# Tuning a minibinder against CheW

The target is the CheW protein from Aurantimonadaceae.

Target sequence: MLAQTFDTADLHEAAIEIIAFEIGGQQFCVRTTAVREIRGWSKSTPLPGSPHEVMGMMNLRGSIIPIVNMASKLGMAPSEPDARSAVIVAEVQSAVIGLLVDRVADILTVEAKVVQPTPEMRGSFTGGYVTGVLATAQGMICFLDLDRMFAGFTLDEEAA

Starting binder sequence: NPLDLPKELGLNEDYLFAIMKKADEEGGLKEALEKISYFSDDQKKYFLENAEELYEYYREKFLN

Here is the predicted structure of the unmutated complex.
Amino acid sequence: MLAQTFDTADLHEAAIEIIAFEIGGQQFCVRTTAVREIRGWSKSTPLPGSPHEVMGMMNLRGSIIPIVNMASKLGMAPSEPDARSAVIVAEVQSAVIGLLVDRVADILTVEAKVVQPTPEMRGSFTGGYVTGVLATAQGMICFLDLDRMFAGFTLDEEAA
Amino acid sequence: NPLDLPKELGLNEDYLFAIMKKADEEGGLKEALEKISYFSDDQKKYFLENAEELYEYYREKFLN
């Protein structure tokens, strides 16, 4: 066992795979381990009483999944979906939620050690849901914490 | 037609190119599609049935 060296621990966390996407002209990402599939946007009607960020529902092979407008969830200016918009179907706290984003930007493998912690930010423009940042040649990508974003999320409180 | 993906699959061009780029980096579209967890079975089937056409389209549009 046993004695771990600093070098051995560093090498063991070499890579993570992420899906990068755009919301309001900014890039965000989540790890692909949270993602079940990605589909194009199709307009639908939300259930009555849904939170305002719920844009609709989708039937994904028999399961009814809410579609959440991520710009609204992040407190950004709302964007209207178009043909380039995508729904990232993610598993969050044992629920399945469709994340409506403006564009899929890329799928990348990056070294975990290059992810920087977010600096303390006054009045975070993302509601405190960004847990790390990654600098790339094309700009900054912000890691989203889906569990934190959707803590306490439910349709039942709004639908009642 | 690779740009005319079936509506029930819900694919779009941005996602298609991101996936094709990733599959190319990992040694092949066919092998990668069997292993990628963020595809549905229907999406995998479509890509496998059209793999040569999709890959050639990607090479012409992205790698030229």
């Amino acid at each position: 066992m046993l004695a771990q060296t600093f070098d051995t621990a560093d090498l063991h966390e070499a890579a993570i795979e992420i899906i990068a996407f755009e919301i309001g002209g900014q890039q965000f990402c989540v790890r692909t381990t949270a993602v079940r599939e990605i589909r194009g946007w199709s307009k639908s009607t939300p259930l009555p009483g849904s939170p305002h960020e719920v844009m609709g529902m989708m039937n994904l092979r028999g399961s009814i999944i809410p579609i959440v407008n991520m710009a609204s969830k992040l407190g950004m200016a709302p964007s209207e979906p178009d043909a380039r918009s995508a729904v990232i179907v993610a598993e969050v706290q044992s629920a399945v939620i469709g994340l409506l984003v403006d564009r899929v930007a890329d799928i990348l493998t990056v070294e975990a050690k290059v992810v920087q912690p977010t600096p303390e930010m006054r009045g975070s423009f993302t509601g405190g849901y960004v847990t790390g940042v990654l600098a790339t040649a094309q700009g900054m990508i912000c890691f989203l914490d889906l569990d934190r974003m959707f803590a306490g999320f439910t349709l039942d409180e709004e639908a009642a | 037609n690779p740009l005319d993906l079936p509506k029930e699959l819900g694919l779009n061009e941005d996602y298609l190119f991101a996936i094709m780029k990733k599959a190319d980096e990992e040694g092949g579209l066919k092998e990668a599609l069997e292993k990628i967890s963020y595809f549905s079975d229907d999406q995998k089937k479509y890509f496998l049935e059209n793999a040569e056409e999709l890959y050639e389209y990607y090479r012409e549009k992205f790698l030229n």

Every structure and outcome here comes from computer prediction, not from measurement in an assay.

Step 1. Q: The starting binder has no reliable pose, so its A18 and Y38 have no contacts to report. Is A18Y+Y38Q predicted to help, hurt or be neutral? A: It hurts, and the start remains the best design so far. The variant cannot be placed reliably either, so contacts explain nothing here.

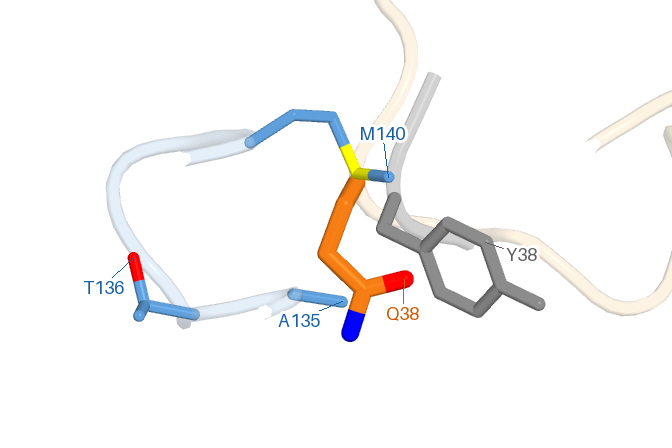
Y38Q near target A135, T136 and M140, with the old binder laid onto the new pose, the old side chain gray, the new one orange and target residues blue. Dashes in these pictures mark polar contacts in a single prediction; only those that persist from model to model count as bonds in the text.

Step 2. Q: Binder I36 sits in a loop, likewise without assignable contacts. Does I36R represent an improvement in predicted binding? A: Yes, a large one, and it becomes the best design so far. The binder now has a defined pose, with its R36 forming a salt bridge to target E17. Pairing these opposite charges probably anchors the loop.

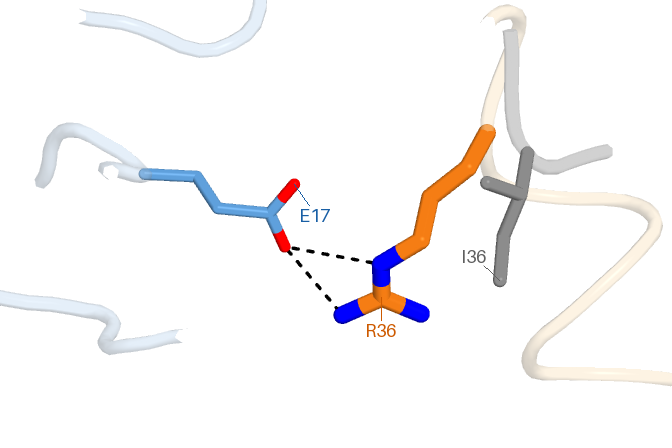
I36R beside target E17.

Step 3. Q: Binder Q43, in helix 3, hydrogen-bonds to the backbone of target I38. With Q43W, is predicted binding increased, decreased or unchanged? A: Decreased, so Q43 stays. Tryptophan loses the hydrogen bond and only grazes target I38, although binder Y38 gains contact with target I19. The bulky ring seems a poor substitute for a slim polar amide.

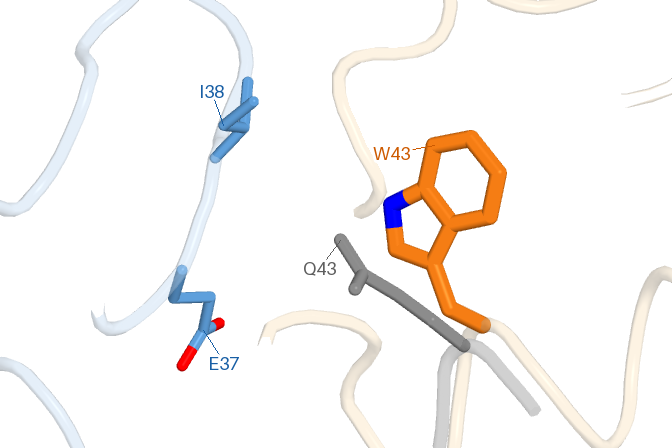
Q43W with target E37 and I38.

Step 4. Q: Binder K22, in helix 1, rests against target I107 and hydrogen-bonds to target T109. Does K22T weaken or strengthen modelled binding? A: Neither; it holds about steady, and K22 stays. Threonine just brushes target I107 and loses the hydrogen bond, suggesting that lysine's long reach is dispensable.

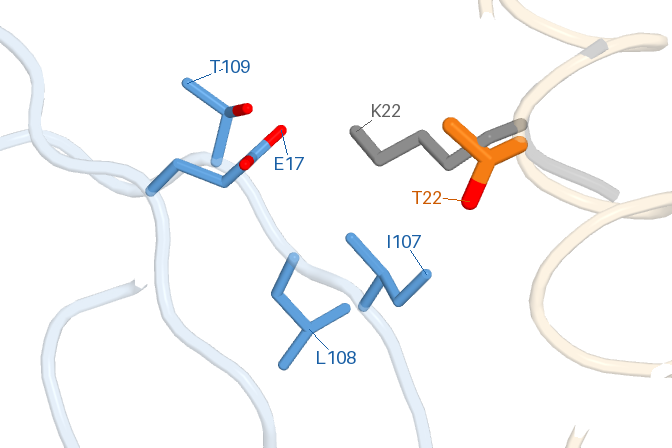
K22T with target E17, I107, L108 and T109.

Step 5. Q: Binder loop residue L11 skims target G40, while binder F17, in helix 1, has no lasting contact. In predicted binding, is L11I+F17R an improvement or a regression? A: An improvement, and both mutations are carried forward. Binder I11 makes no stable contact, but binder R17 hydrogen-bonds to the backbone of target A105. Arginine can donate hydrogen bonds where phenylalanine cannot, a plausible benefit, though neither mutation is tested alone.

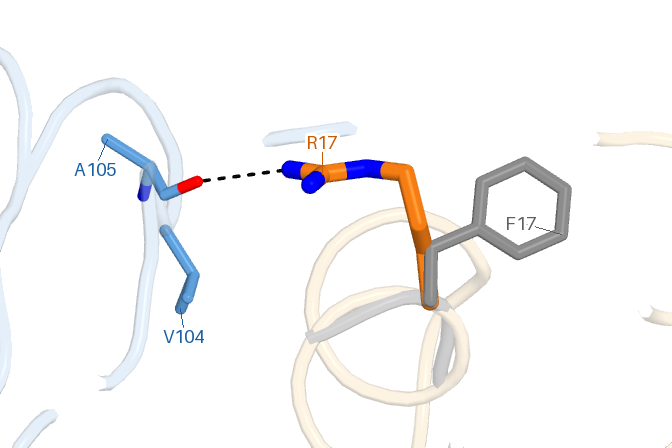
F17R with target V104 and A105.

Step 6. Q: Binder loop residue E8 makes a backbone hydrogen bond to target R39. Should we expect E8D to bind worse than the best design so far? A: No, about the same, and E8 stays. Aspartate keeps the bond, presumably because shortening a side chain leaves the backbone available.

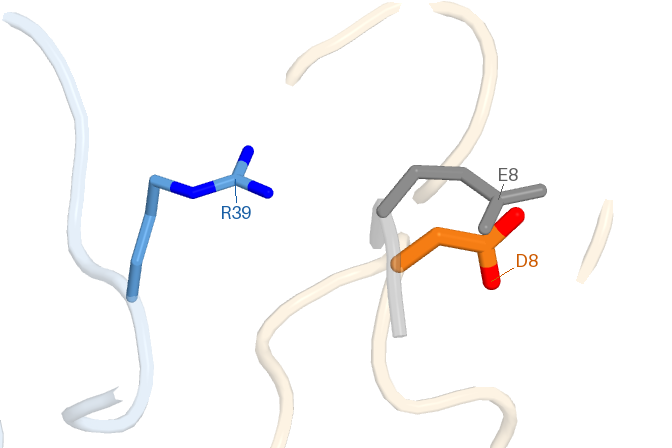
E8D beside target R39.

Step 7. Q: In the best design so far, binder Q43 only lightly contacts target E37 and I38. Is Q43R predicted to help, hurt or be neutral? A: It hurts badly and is dropped. Arginine hydrogen-bonds to the backbone of target I38, and binder Y38 gains contact with target I107. However, binder E8 and N12 lose their hydrogen bonds to target R39 and S85, and binder D14 stops packing against target V104. Accommodating the longer, charged side chain may unsettle the rest of the interface.

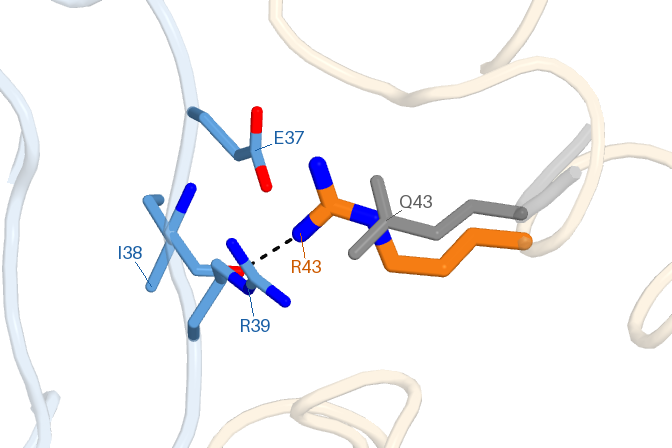
Q43R with target E37, I38 and R39.

Step 8. Q: Binder R36 holds the salt bridge to target E17. Does R36Y represent an improvement in predicted binding? A: No, a large regression, so R36 stays. Tyrosine lies against target E17 but offers no positive charge, the likely problem. Binder Y38 trades target I38 for I107, while binder D14 and K22 lose their packing against target V104 and L108, respectively.

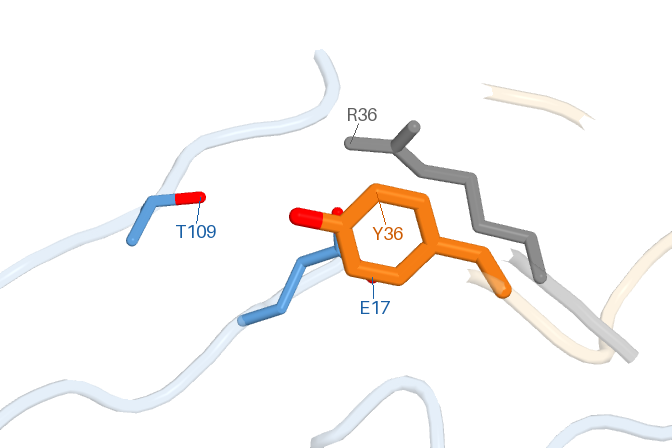
R36Y with target E17 and T109.

Step 9. Q: Binder loop residue G10 shares a backbone-to-backbone hydrogen bond with target G40, and binder I19, in helix 1, grazes target I107. With G10E+I19S, is predicted binding increased, decreased or unchanged? A: Greatly decreased, and neither mutation is kept. No reliable pose remains. Glycine may permit a loop shape that glutamate resists, or serine may remove hydrophobic support from the helix; this step cannot separate the two.

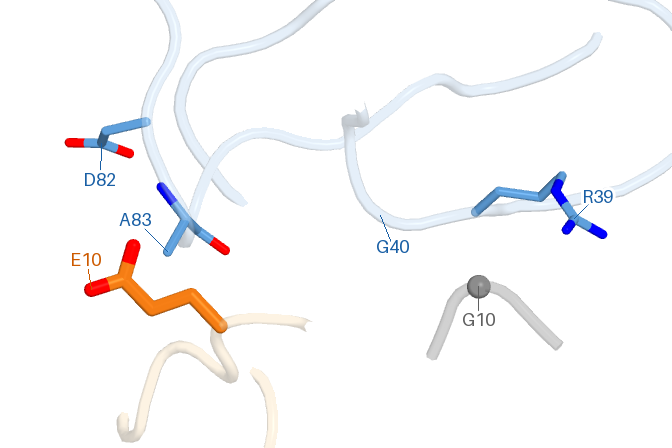
G10E near target R39, G40, D82 and A83, with the variant laid onto the earlier design's pose.

Step 10. Q: Binder loop residue K7 brushes target R39, and binder D41, in helix 3, has no stable contact. Does K7E+D41E weaken or strengthen modelled binding? A: Neither; it is about level, and the pair is left behind. Neither glutamate engages the target consistently, which may be why even a charge reversal is tolerated.

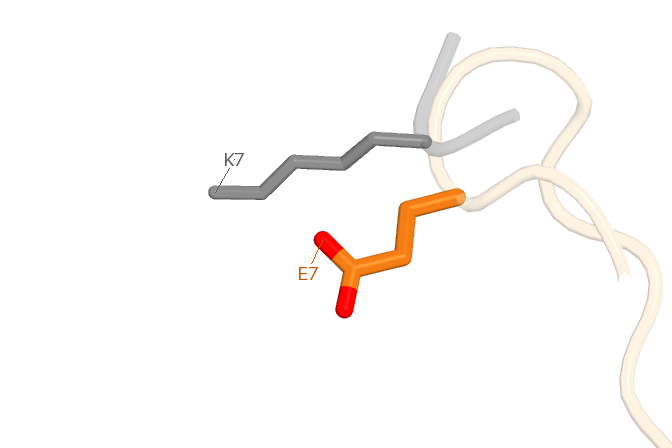
K7E, with no target residue close enough to draw.

Step 11. Q: Binder D14, in helix 1, forms a salt bridge with target R84 and sits against target V104. In predicted binding, is D14Y an improvement or a regression? A: A regression, so D14 stays. Tyrosine leans on target R84 and R103, while binder Y38 swaps target I38 for I19. Aromatic packing apparently does not repay the lost charge pair.

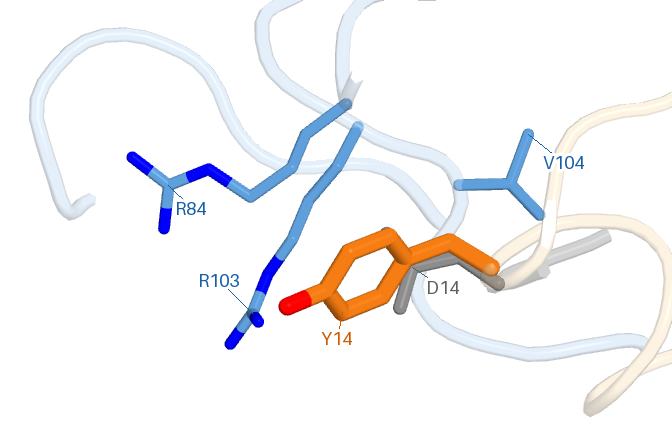
D14Y with target R84, R103 and V104.

Step 12. Q: Binder R36 still pairs with target E17. Should we expect R36A to bind worse than the best design so far? A: Yes, far worse, and it is set aside. Alanine makes no lasting contact, and the pose shifts. Binder Y38 loses its hydrogen bond to target E17, and binder Y15 and K22 lose their packing against target V104 and L108. Together with the isoleucine and tyrosine results, this suggests that the salt bridge helps position the whole binder.

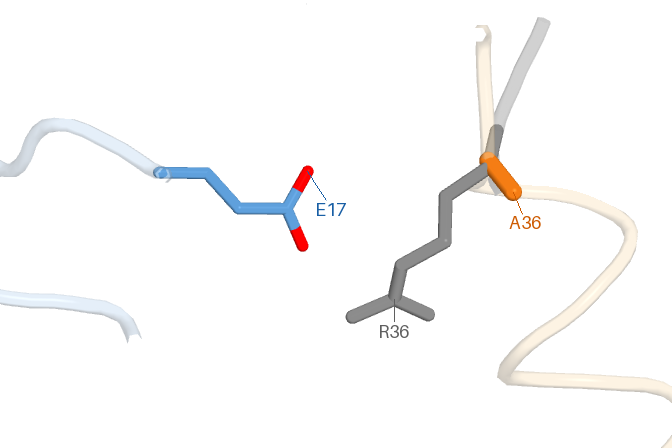
R36A with target E17.

Step 13. Q: Binder Q43 remains in light contact with target E37 and I38. Is Q43E predicted to help, hurt or be neutral? A: It hurts greatly, so Q43 stays. Glutamate is nearly glutamine's size but puts a negative charge beside target E37, making repulsion the likely cause. The backbone hydrogen bond to target R39 also moves from binder E8 to L9, and binder Y15 gains contact with target I107.

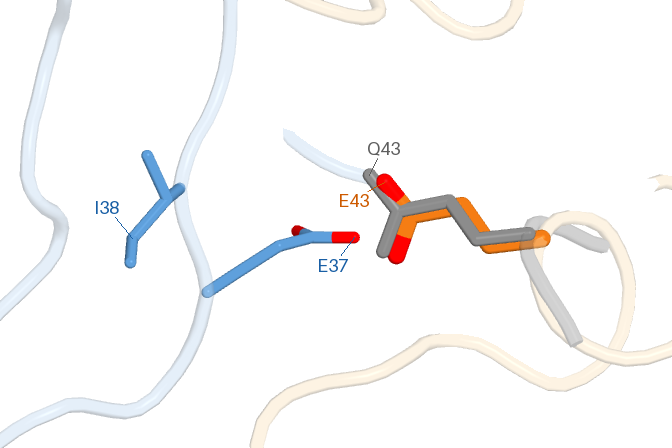
Q43E with target E37 and I38.

Step 14. Q: Binder loop residue L9 only skims target R39. Does L9Q represent an improvement in predicted binding? A: No, it is about the same, and L9 stays. Glutamine makes equally faint contact, so this side chain probably contributes little to the interface.

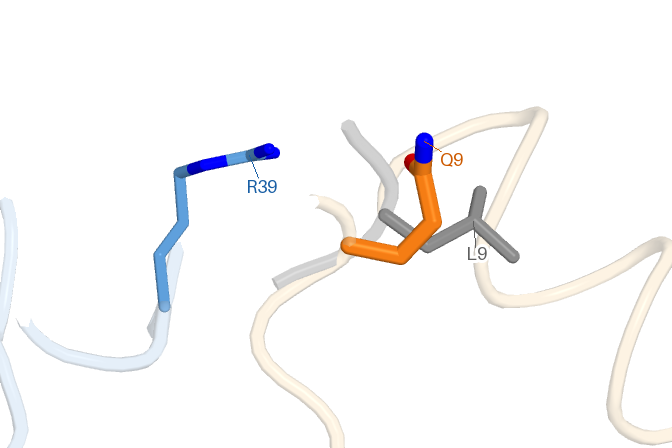
L9Q beside target R39.

Step 15. Q: Binder K22 now lies against target I107 and L108 and hydrogen-bonds to target T109. With K22E, is predicted binding increased, decreased or unchanged? A: Sharply decreased, and K22 stays. The binder can no longer be placed with confidence. Since threonine is tolerated here, the likelier trouble is the added negative charge near target E17, rather than the loss of lysine.

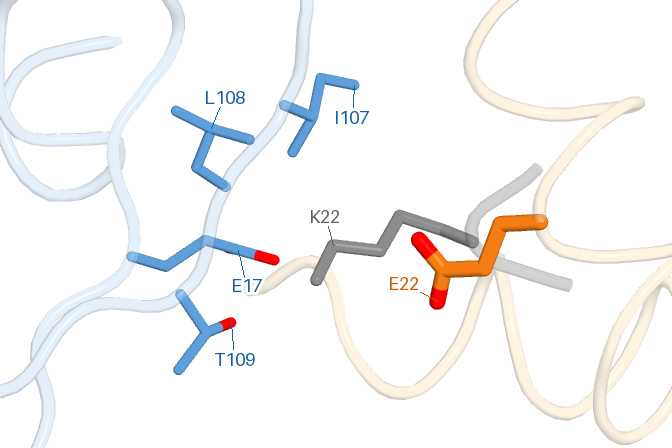
K22E with target E17, I107, L108 and T109.

Step 16. Q: Binder Y15, in helix 1, nestles against target I38 and V104. Does Y15L weaken or strengthen modelled binding? A: It strengthens it and is carried forward. Leucine keeps the contact with target I38. Binder R17 gains a hydrogen bond to the backbone of target V104, and binder Y38 gains packing against target E37 and a backbone-to-backbone hydrogen bond with target I38. Binder N12 loses its bond to target S85, and binder K22 its packing against target L108. The smaller hydrophobic side chain may let its neighbours settle closer to the target's strands.

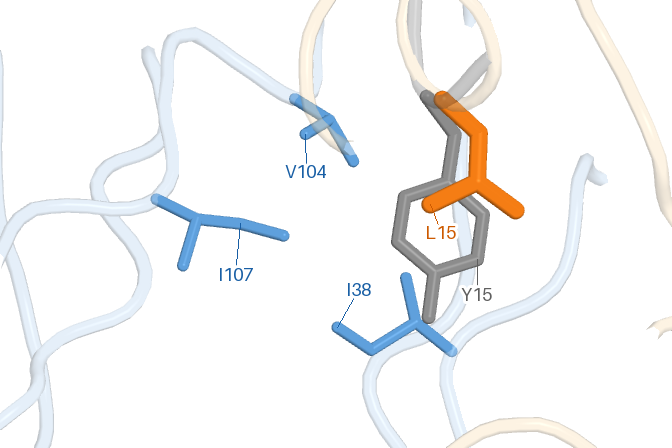
Y15L with target I38, V104 and I107.

Step 17. Q: In helix 1, binder I19 grazes target I107, and binder K21 forms a salt bridge with target D106. In predicted binding, is I19Y+K21N an improvement or a regression? A: A regression, and neither mutation is kept. Tyrosine presses against target I107, but asparagine hardly reaches target D106, and binder Y38 loses both contacts gained in step 16. The missing salt bridge, the added bulk or both could be responsible.

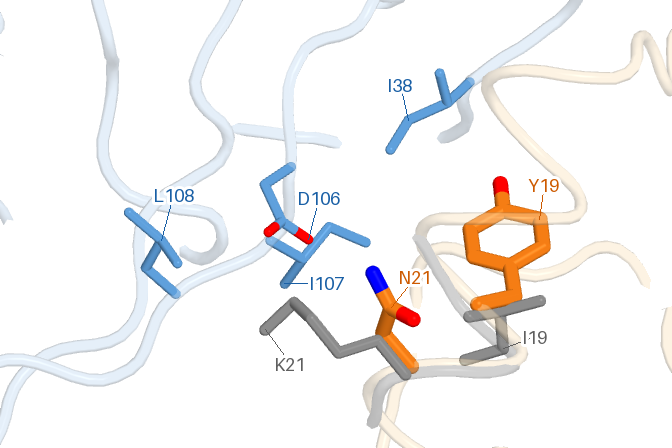
I19Y+K21N with target I38, D106, I107 and L108.

The best design overall carries L11I+Y15L+F17R+I36R. It ranks far above the start and has a confidently predicted interface.

Final binder sequence: NPLDLPKELGINEDLLRAIMKKADEEGGLKEALEKRSYFSDDQKKYFLENAEELYEYYREKFLN

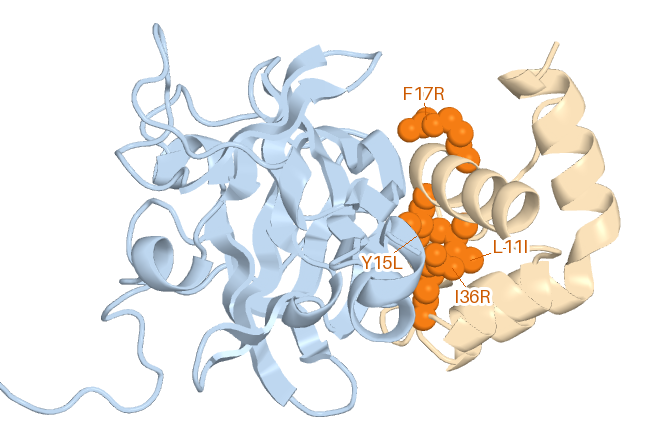
The final complex, with the target pale blue, the binder pale orange and side chains that differ from the start as orange spheres.

The predictions favor a binder that matches the charges around CheW's strands. Arginine at binder position 36, facing target E17, has the clearest support. An acid at 14 suits target R84, and lysine at 21 pairs with target D106, though it is never changed alone.

Among these charges, the favored design packs binder L15 against target I38, binder A18 against target D106 and I107, and binder Y38 across target T32, V35, E37, I38 and I107. Binder G10, R17, Y38 and Q43 hydrogen-bond to the target's backbone, and neutral glutamine fares best of the residues tried at 43.

The predictions argue against acids at binder positions 22 and 43, bulky or positive replacements at 43, and exchanging the salt bridges at 14 or 36 for aromatic packing.